The target is a nucleotide pyrophosphohydrolase from an unclassified Candidatus Epulonipiscium, possibly a single domain of it.

Target sequence: MNEDIIEVRNDLINYLPKLEKGLTSILNKFKNEKESKAFSELTDALEGFTWILNVTQIIEPDLIDIFEFNEILETLLDAIENKDIETISDVIEFELIDLVIQWQEELETEE

Starting nanobody, numbered sequentially along the chain: QVQLVESGGGSVQAGGSLRLSCVASGDTLYIVRIGWFRQAPGKEREGVAALSLLIGITYYADSVKGRFTVSLDNAKNTVYLQMNSLKPEDTALYYCAAKDLLPDDDSPLGGYAYWGQGTQVTVSA

Computed backbone of the complex, before any changes:
């Protein structure tokens, strides 16, 4: 494995727990009526997911089911546009956090 | 490490235009956003505009919407801030900053880790 690919793979492994923690923080902010901060952090999380998509296509092309993930993103983006906090929270809690945990587990087993 | 260098500042009369440049160098793999900030004397630094490099979305402060435009030239690793219809209220030291996805601290979603030294914009009445 190329040394640059190994370094990016390790950075991905180190990032995923941070993204999981960030998603949990977003949920807590929606529950505590800190909606403006929650929406700002959600934008930050979207940049993280896009970075993950870009790097995994190079270093772990089979990790992410692109079609399933794009459906989740479309639901999320529609909910953001409508400020549908209940749907946003459900997608984060029951779709996105589970995916991030799954990606962490899969990356660990390929060593 | 990422280095940012601003240029293009100067003095203009109200109604004029300036284009600021922010040149990024170094290891930019983890840079996900470039933001423009400004600070007038005696005031807190404020966000002016930003460009999400991966998503392509731009953000503007209400005070500059319709007058300022942020853009990217990938070939030159340069982000521009085009400032049109300048007002005396736009007088400030302008900074570019880069949001790092993986900062050294425990920030879970990233933060602006790299800052330029700034370029002065002065708009006279």
């Amino acid at each position: 494995m190329n040394e640059d690919i190994i370094e990016v793979r390790n950075d991905l492994i180190n990032y995923l727990p941070k993204l999981e923690k960030g998603l949990t923080s977003i949920l807590n902010k929606f529950k505590n009526e800190k909606e403006s901060k929650a929406f700002s952090e959600l934008t930050d999380a979207l940049e993280g997911f896009t970075w993950i998509l870009n790097v995994t296509q190079i270093i772990e092309p089979d990790l992410i089911d692109i079609f399933e993930f794009n459906e989740i993103l479309e639901t999320l983006l529609d909910a953001i546009e409508n400020k549908d906090i209940e749907t946003i929270s459900d997608v984060i809690e029951f779709e996105l956090i589970d995916l991030v945990i799954q990606w962490q587990e899969e990356l660990e087993t390929e060593e | 490490q990422v280095q940012l260098v601003e240029s293009g500042g100067g003095s203009v009369q109200a109604g004029g235009s300036l284009r600021l440049s922010c040149v990024a160098s170094g290891d930019t793999l983890y840079i996900v956003r470039i933001g423009w900030f400004r600070q007038a004397p005696g005031k807190e630094r404020e966000g002016v505009a930003a460009l999400s490099l991966l998503i392509g979305i731009t953000y503007y402060a209400d005070s500059v919407k319709g007058r300022f435009t942020v853009s990217l030239d990938n070939a030159k690793n340069t982000v521009y801030l085009q400032m049109n219809s300048l007002k005396p209220e736009d007088t400030a030291l302008y900074y570019c900053a880069a949001k790092d996805l993986l900062p050294d601290d425990d920030s879970p979603l990233g933060g602006y880790a790299y800052w330029g030294q700034g370029t002065q914009v002065t708009v006279s009445a």

All structures and binding effects here come from computation rather than measurement.

## Candidate 1: positions 106 and 109

Changing aspartate 106 to tyrosine and leucine 109 to threonine, both in CDR3, is expected to give a weaker binder. Leu109 rests against the target's Gly22, Glu41 and Asp44, contacts that the shorter threonine loses. Tyr106 only grazes Glu41 and Asp44, apparently too little to compensate.

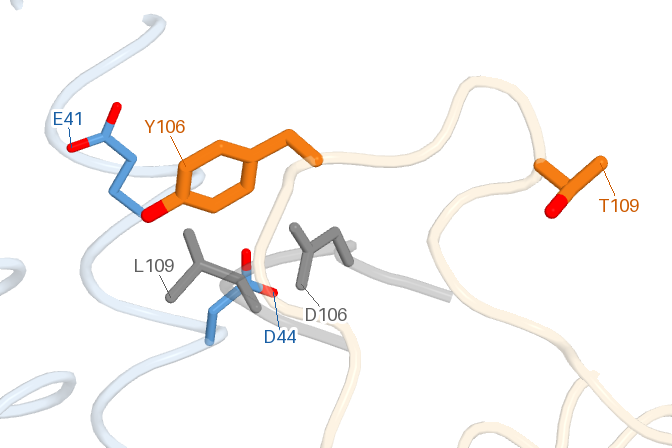
Tyr106 and Thr109 near target Glu41 and Asp44, with old side chains gray, new ones orange and target residues blue. Here and below, any dashes link polar atoms that lie close in one sampled model; the description keeps to bonds found in a majority of the models.

## Candidate 2: positions 30 and 101

Tyrosine 30 to phenylalanine in CDR1, with leucine 101 to isoleucine in CDR3, is predicted to destabilize the complex. Tyr30 hydrogen-bonds to target Asp11 and leans on Trp51, while Leu101 touches target Tyr15 and Trp51. The candidate cannot be placed reliably, so either the missing hydroxyl or the altered branching could be responsible.

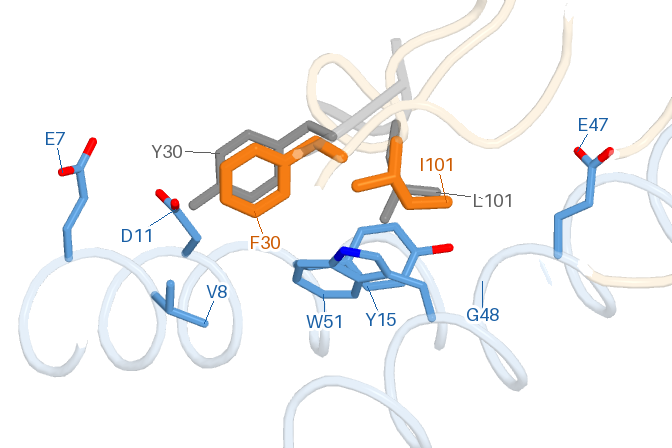
Phe30 and Ile101 with target Asp11, Tyr15 and Trp51.

## Candidate 3: position 54

For leucine 54 to asparagine in CDR2, the predicted effect is positive. Leucine lies against target Thr50 and Trp51, whereas the new amide hydrogen-bonds to the target's own Asn54. A polar partner seems to suit this spot better than hydrophobic packing. This becomes the working design.

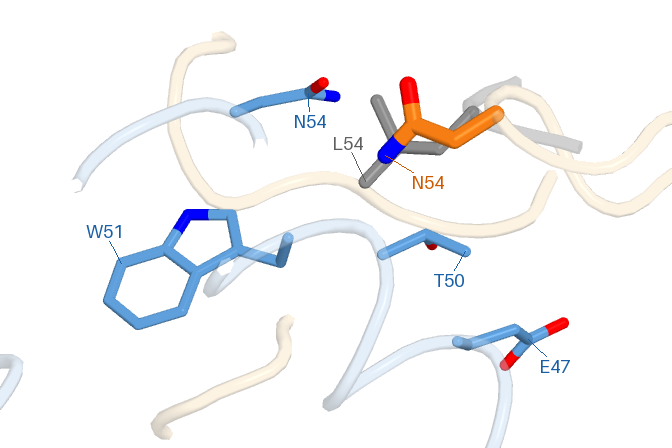
Leucine 54 to asparagine, beside target Thr50, Trp51 and Asn54.

## Candidate 4: positions 102 and 106

With leucine 102 to phenylalanine and aspartate 106 to threonine, the nanobody is expected to be a weaker binder. The ring keeps leucine's contacts with target Asp11 and Tyr15 and adds Trp51, while neither residue at 106 engages the target consistently. The contacts do not explain the loss.

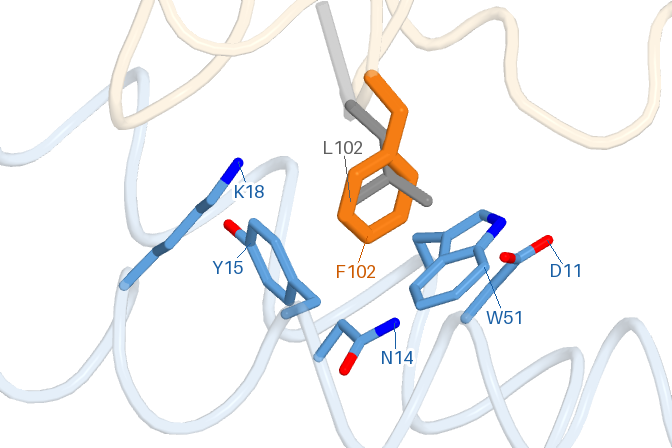
Phe102 near target Asp11, Tyr15 and Trp51.

## Candidate 5: positions 106 and 107

Aspartate 106 to threonine and serine 107 to arginine leave predicted stability about the same. Neither CDR3 position holds a lasting contact before or after, although the binder's Ile55 loses touch with target Glu47. Since Thr106 is tolerated here, Phe102 is the likelier cause of the previous result. The working design stays as it is.

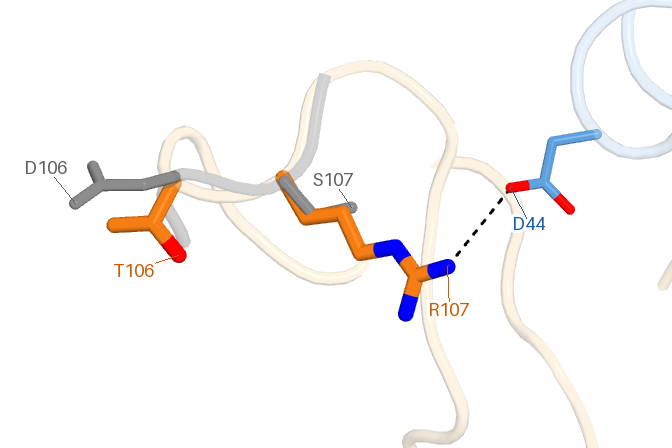
Thr106 and Arg107 with target Asp44.

## Candidate 6: positions 57 and 101

The predicted effect of isoleucine 57 to glutamine in CDR2, together with leucine 101 to threonine, is negative. Position 57 makes no persistent contact either way. Thr101 keeps target Trp51 but loses Tyr15, as does the binder's Leu102. Binder Asn54, Pro103 and Leu109 gain contacts with target Thr50, Lys18 and Tyr15, respectively, but these may not replace two leucines against that aromatic ring.

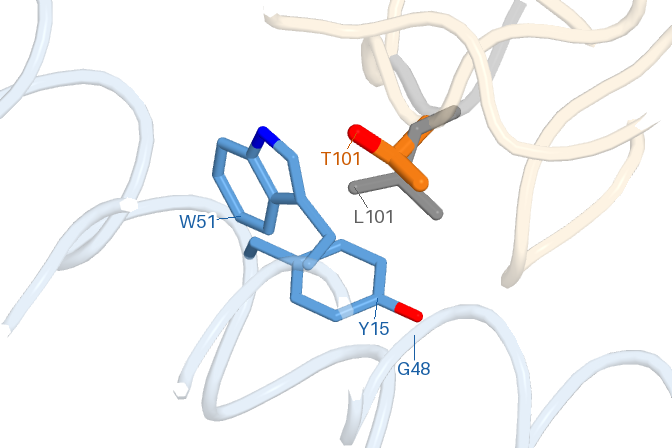
Thr101 near target Tyr15, Gly48 and Trp51.

## Candidate 7: positions 33 and 54

Arginine 33 to tyrosine in CDR1, plus asparagine 54 to valine, is expected to make a much weaker binder. Arg33 forms salt bridges with target Asp44 and Glu47, which a neutral tyrosine cannot do, and valine's side chain cannot hydrogen-bond to target Asn54. Both losses may matter, but no dependable binding geometry emerges to examine.

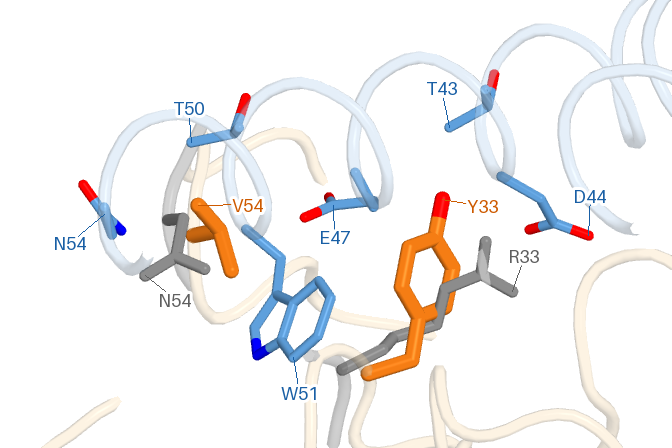
Tyr33 and Val54 with target Asp44, Glu47, Thr50 and Asn54.

## Candidate 8: position 107

On its own, serine 107 to arginine has an essentially neutral predicted effect. Neither side chain settles against the target, so the added charge seems to go unused. The change is not kept.

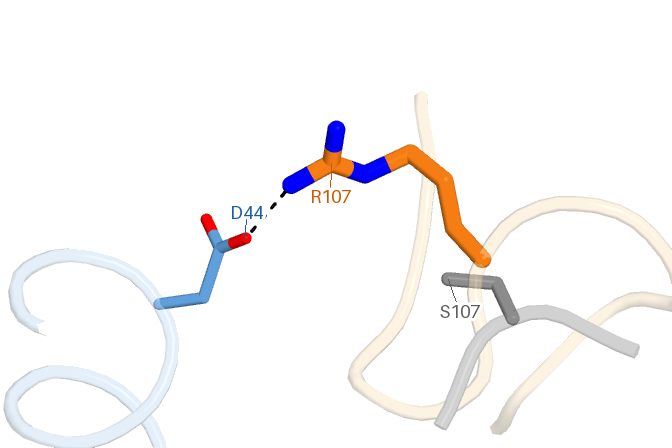
Arg107 with target Asp44.

## Candidate 9: positions 59 and 107

Tyrosine 59 to alanine in CDR2, combined with serine 107 to arginine, is predicted to stabilize the complex. Neither position has a regular target partner before or after, and binder Ile55 loses its contact with target Glu47, so the contacts leave the gain unexplained. Because Arg107 alone was neutral, Ala59 probably helps indirectly, by itself or with the arginine. Both changes enter the working design.

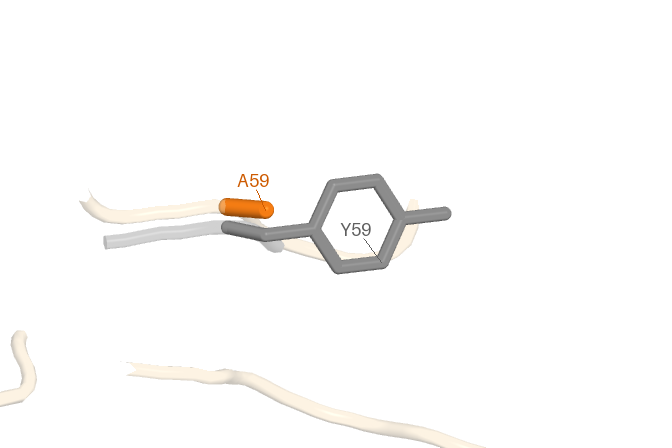
Tyrosine 59 to alanine, with no target residue close enough to show.

## Candidate 10: position 30

Tyrosine 30 to glycine has a strongly negative predicted effect. Glycine removes both the hydroxyl that bonds to target Asp11 and the ring that meets Asp11 and Trp51, and it may loosen CDR1 as well. The binder's placement becomes uncertain. As a lone change, this is the clearest evidence that Tyr30 anchors the modelled interface.

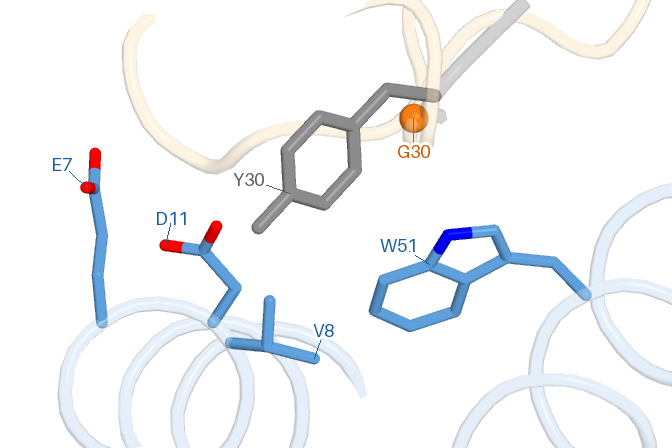
Gly30 with target Val8, Asp11 and Trp51.

## Candidate 11: positions 55 and 99

Changing isoleucine 55 to leucine in CDR2 and lysine 99 to tyrosine in CDR3 is predicted to destabilize the complex severely. Ile55 sits against target Leu46 and Thr50, and Lys99 joins Arg33 in pairing with target Asp44 and Glu47. Losing that charge is the more obvious chemical cost, but the modelled arrangement is unreliable and the two changes cannot be separated.

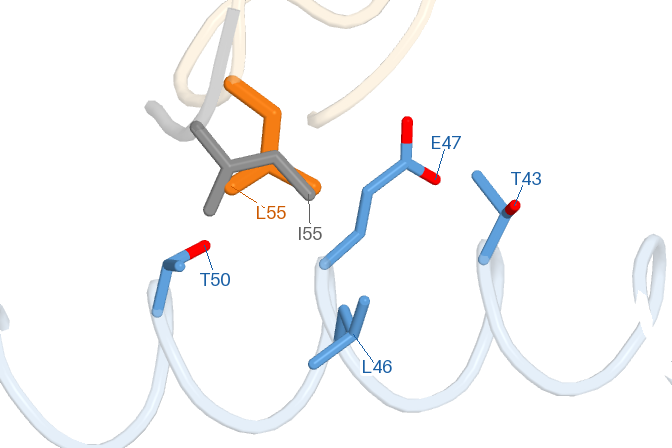
Leu55 near target Leu46, Glu47 and Thr50.

## Candidate 12: positions 54 and 106

Asparagine 54 back to leucine, with aspartate 106 to serine, is expected to yield a far weaker binder. The hydrogen bond to target Asn54 gives way to a contact with Thr50. Position 106 loses a marginal contact with target Lys18, and binder Leu102 slips off target Tyr15. This fits the earlier preference for asparagine, though Ser106 may contribute.

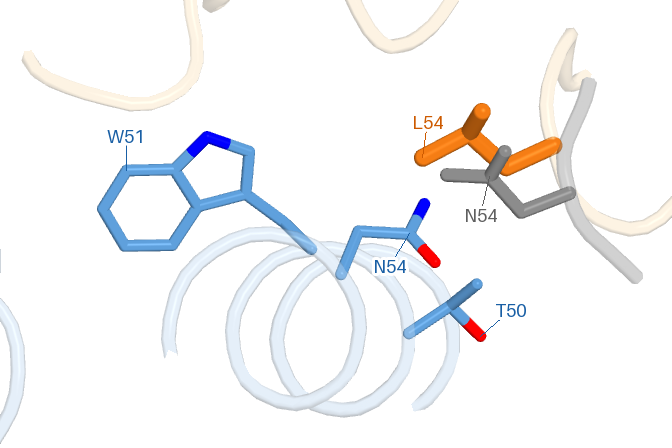
Leu54 beside target Thr50, Trp51 and Asn54.

## Candidate 13: position 103

For proline 103 to serine in CDR3, the predicted effect is positive. Neither residue holds onto the target, but binder Arg107 now hydrogen-bonds to target Ser40 and forms a salt bridge with Asp44, while binder Leu109 gains target Lys18. Removing proline's backbone constraint plausibly lets the loop settle and put its arginine to use. Ser103 joins the working design.

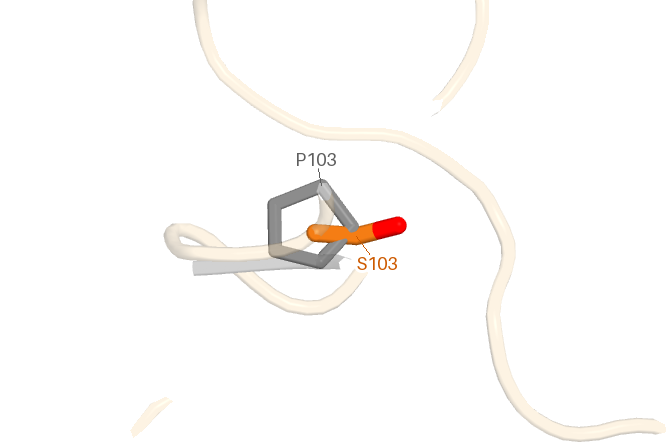
Proline 103 to serine, with no target residue near enough to draw.

## Candidate 14: positions 54 and 103

Reverting asparagine 54 to leucine and serine 103 to proline is predicted to destabilize the complex greatly. Binder Asn54 by now only brushes target Thr50, Trp51 and Asn54, so its value may go beyond one hydrogen bond. Leu54 touches target Thr50 and Pro103 touches Lys18, but binder Ile57, Leu102 and Arg107 lose their contacts with target Thr43, Tyr15 and Ser40, respectively. The cost seems to spread across both loops.

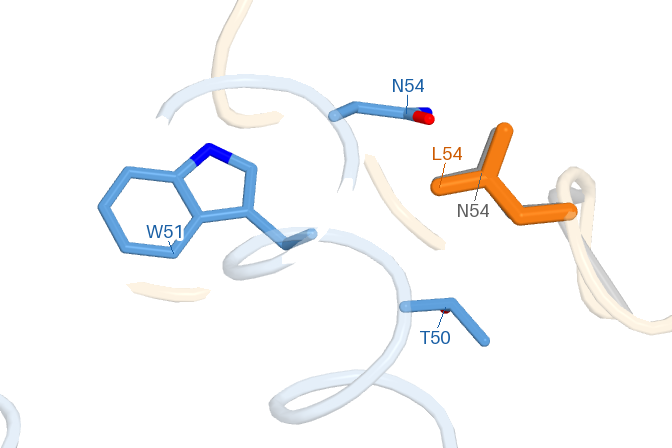
Asparagine 54 to leucine, with target Thr50, Trp51 and Asn54.

## Candidate 15: positions 30 and 101

With tyrosine 30 to phenylalanine and leucine 101 to phenylalanine, the predicted effect is sharply negative. Phe30 cannot hydrogen-bond to target Asp11, and a ring at 101 may crowd the space that leucine fills against target Tyr15 and Trp51. Without a trustworthy model of the complex, both explanations remain tentative.

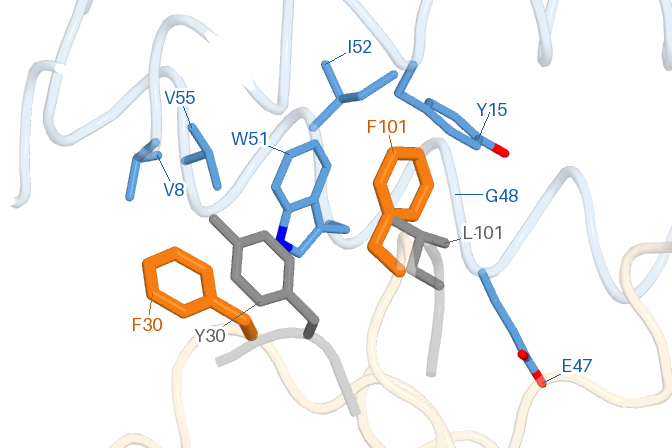
Phe30 and Phe101 near target Val8, Tyr15 and Trp51.

## Candidate 16: positions 55 and 107

Isoleucine 55 to valine and arginine 107 to aspartate are expected to give a weaker binder. Valine retains target Leu46 and Thr50, but Asp107 loses the bonds to Ser40 and Asp44 and may be repelled by this acidic surface. Binder Leu109 also loses target Tyr15, Lys18 and Leu19, while binder Leu29 gains target Val55. The charge reversal is the likelier cause, though it is not tested alone.

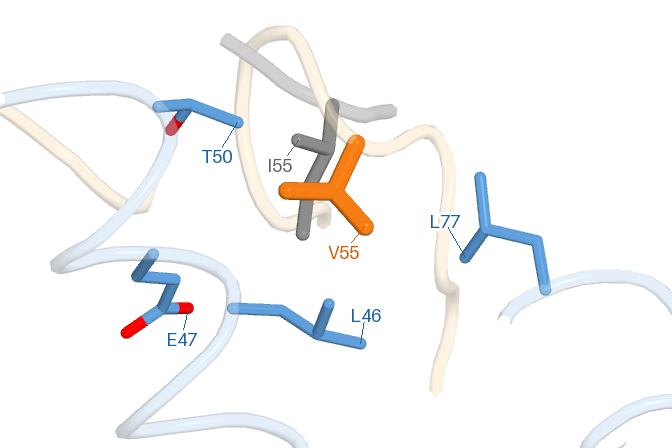
Val55 near target Leu46, Glu47 and Thr50.

## The final design

Candidate 13 is the best overall, carrying leucine 54 to asparagine, tyrosine 59 to alanine, proline 103 to serine and serine 107 to arginine. It is expected to be a much stronger binder than the starting nanobody, and its interface is modelled with confidence.

Final sequence: QVQLVESGGGSVQAGGSLRLSCVASGDTLYIVRIGWFRQAPGKEREGVAALSLNIGITAYADSVKGRFTVSLDNAKNTVYLQMNSLKPEDTALYYCAAKDLLSDDDRPLGGYAYWGQGTQVTVSA

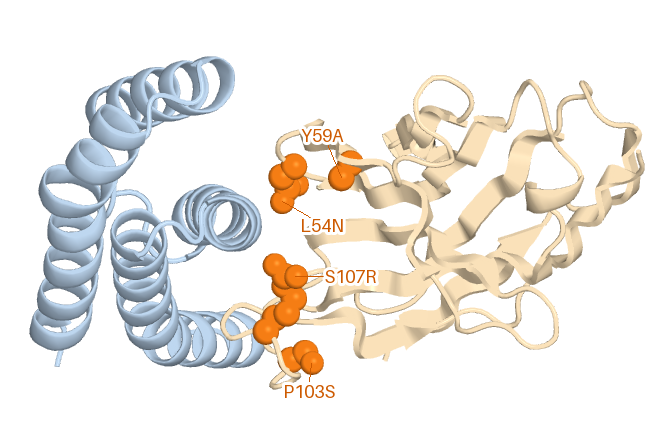
The final complex, with the target pale blue, the binder pale orange and the changed side chains as orange spheres.

## What the target wants

The predictions favor positive charge facing the target's acidic pair, Asp44 and Glu47. Binder Arg33 and Lys99 pair with both, Ser52 hydrogen-bonds to Glu47, and Arg107 reaches Asp44 once position 103 is serine. Nearby, binder Asp104 complements target Lys18.

Around target Asp11, Tyr15 and Trp51, they favor tyrosine at binder position 30, offering both a ring and a hydroxyl, and leucines at 101 and 102. Binder Leu29 adds a backbone hydrogen bond to Trp51, and Val32 lies against the same residue. Further aliphatic contacts come from binder Leu109 against target Tyr15, Lys18 and Leu19, and Ile55 against target Leu46 and Thr50.

At the margins, the predictions prefer asparagine to leucine at binder position 54, serine to proline at 103, and alanine at 59 in the company of Arg107. They argue against stripping the side chain from Tyr30. Less directly, since these changes came in pairs, they discourage removing the positive charges or replacing the CDR3 leucines with bulkier or β-branched residues.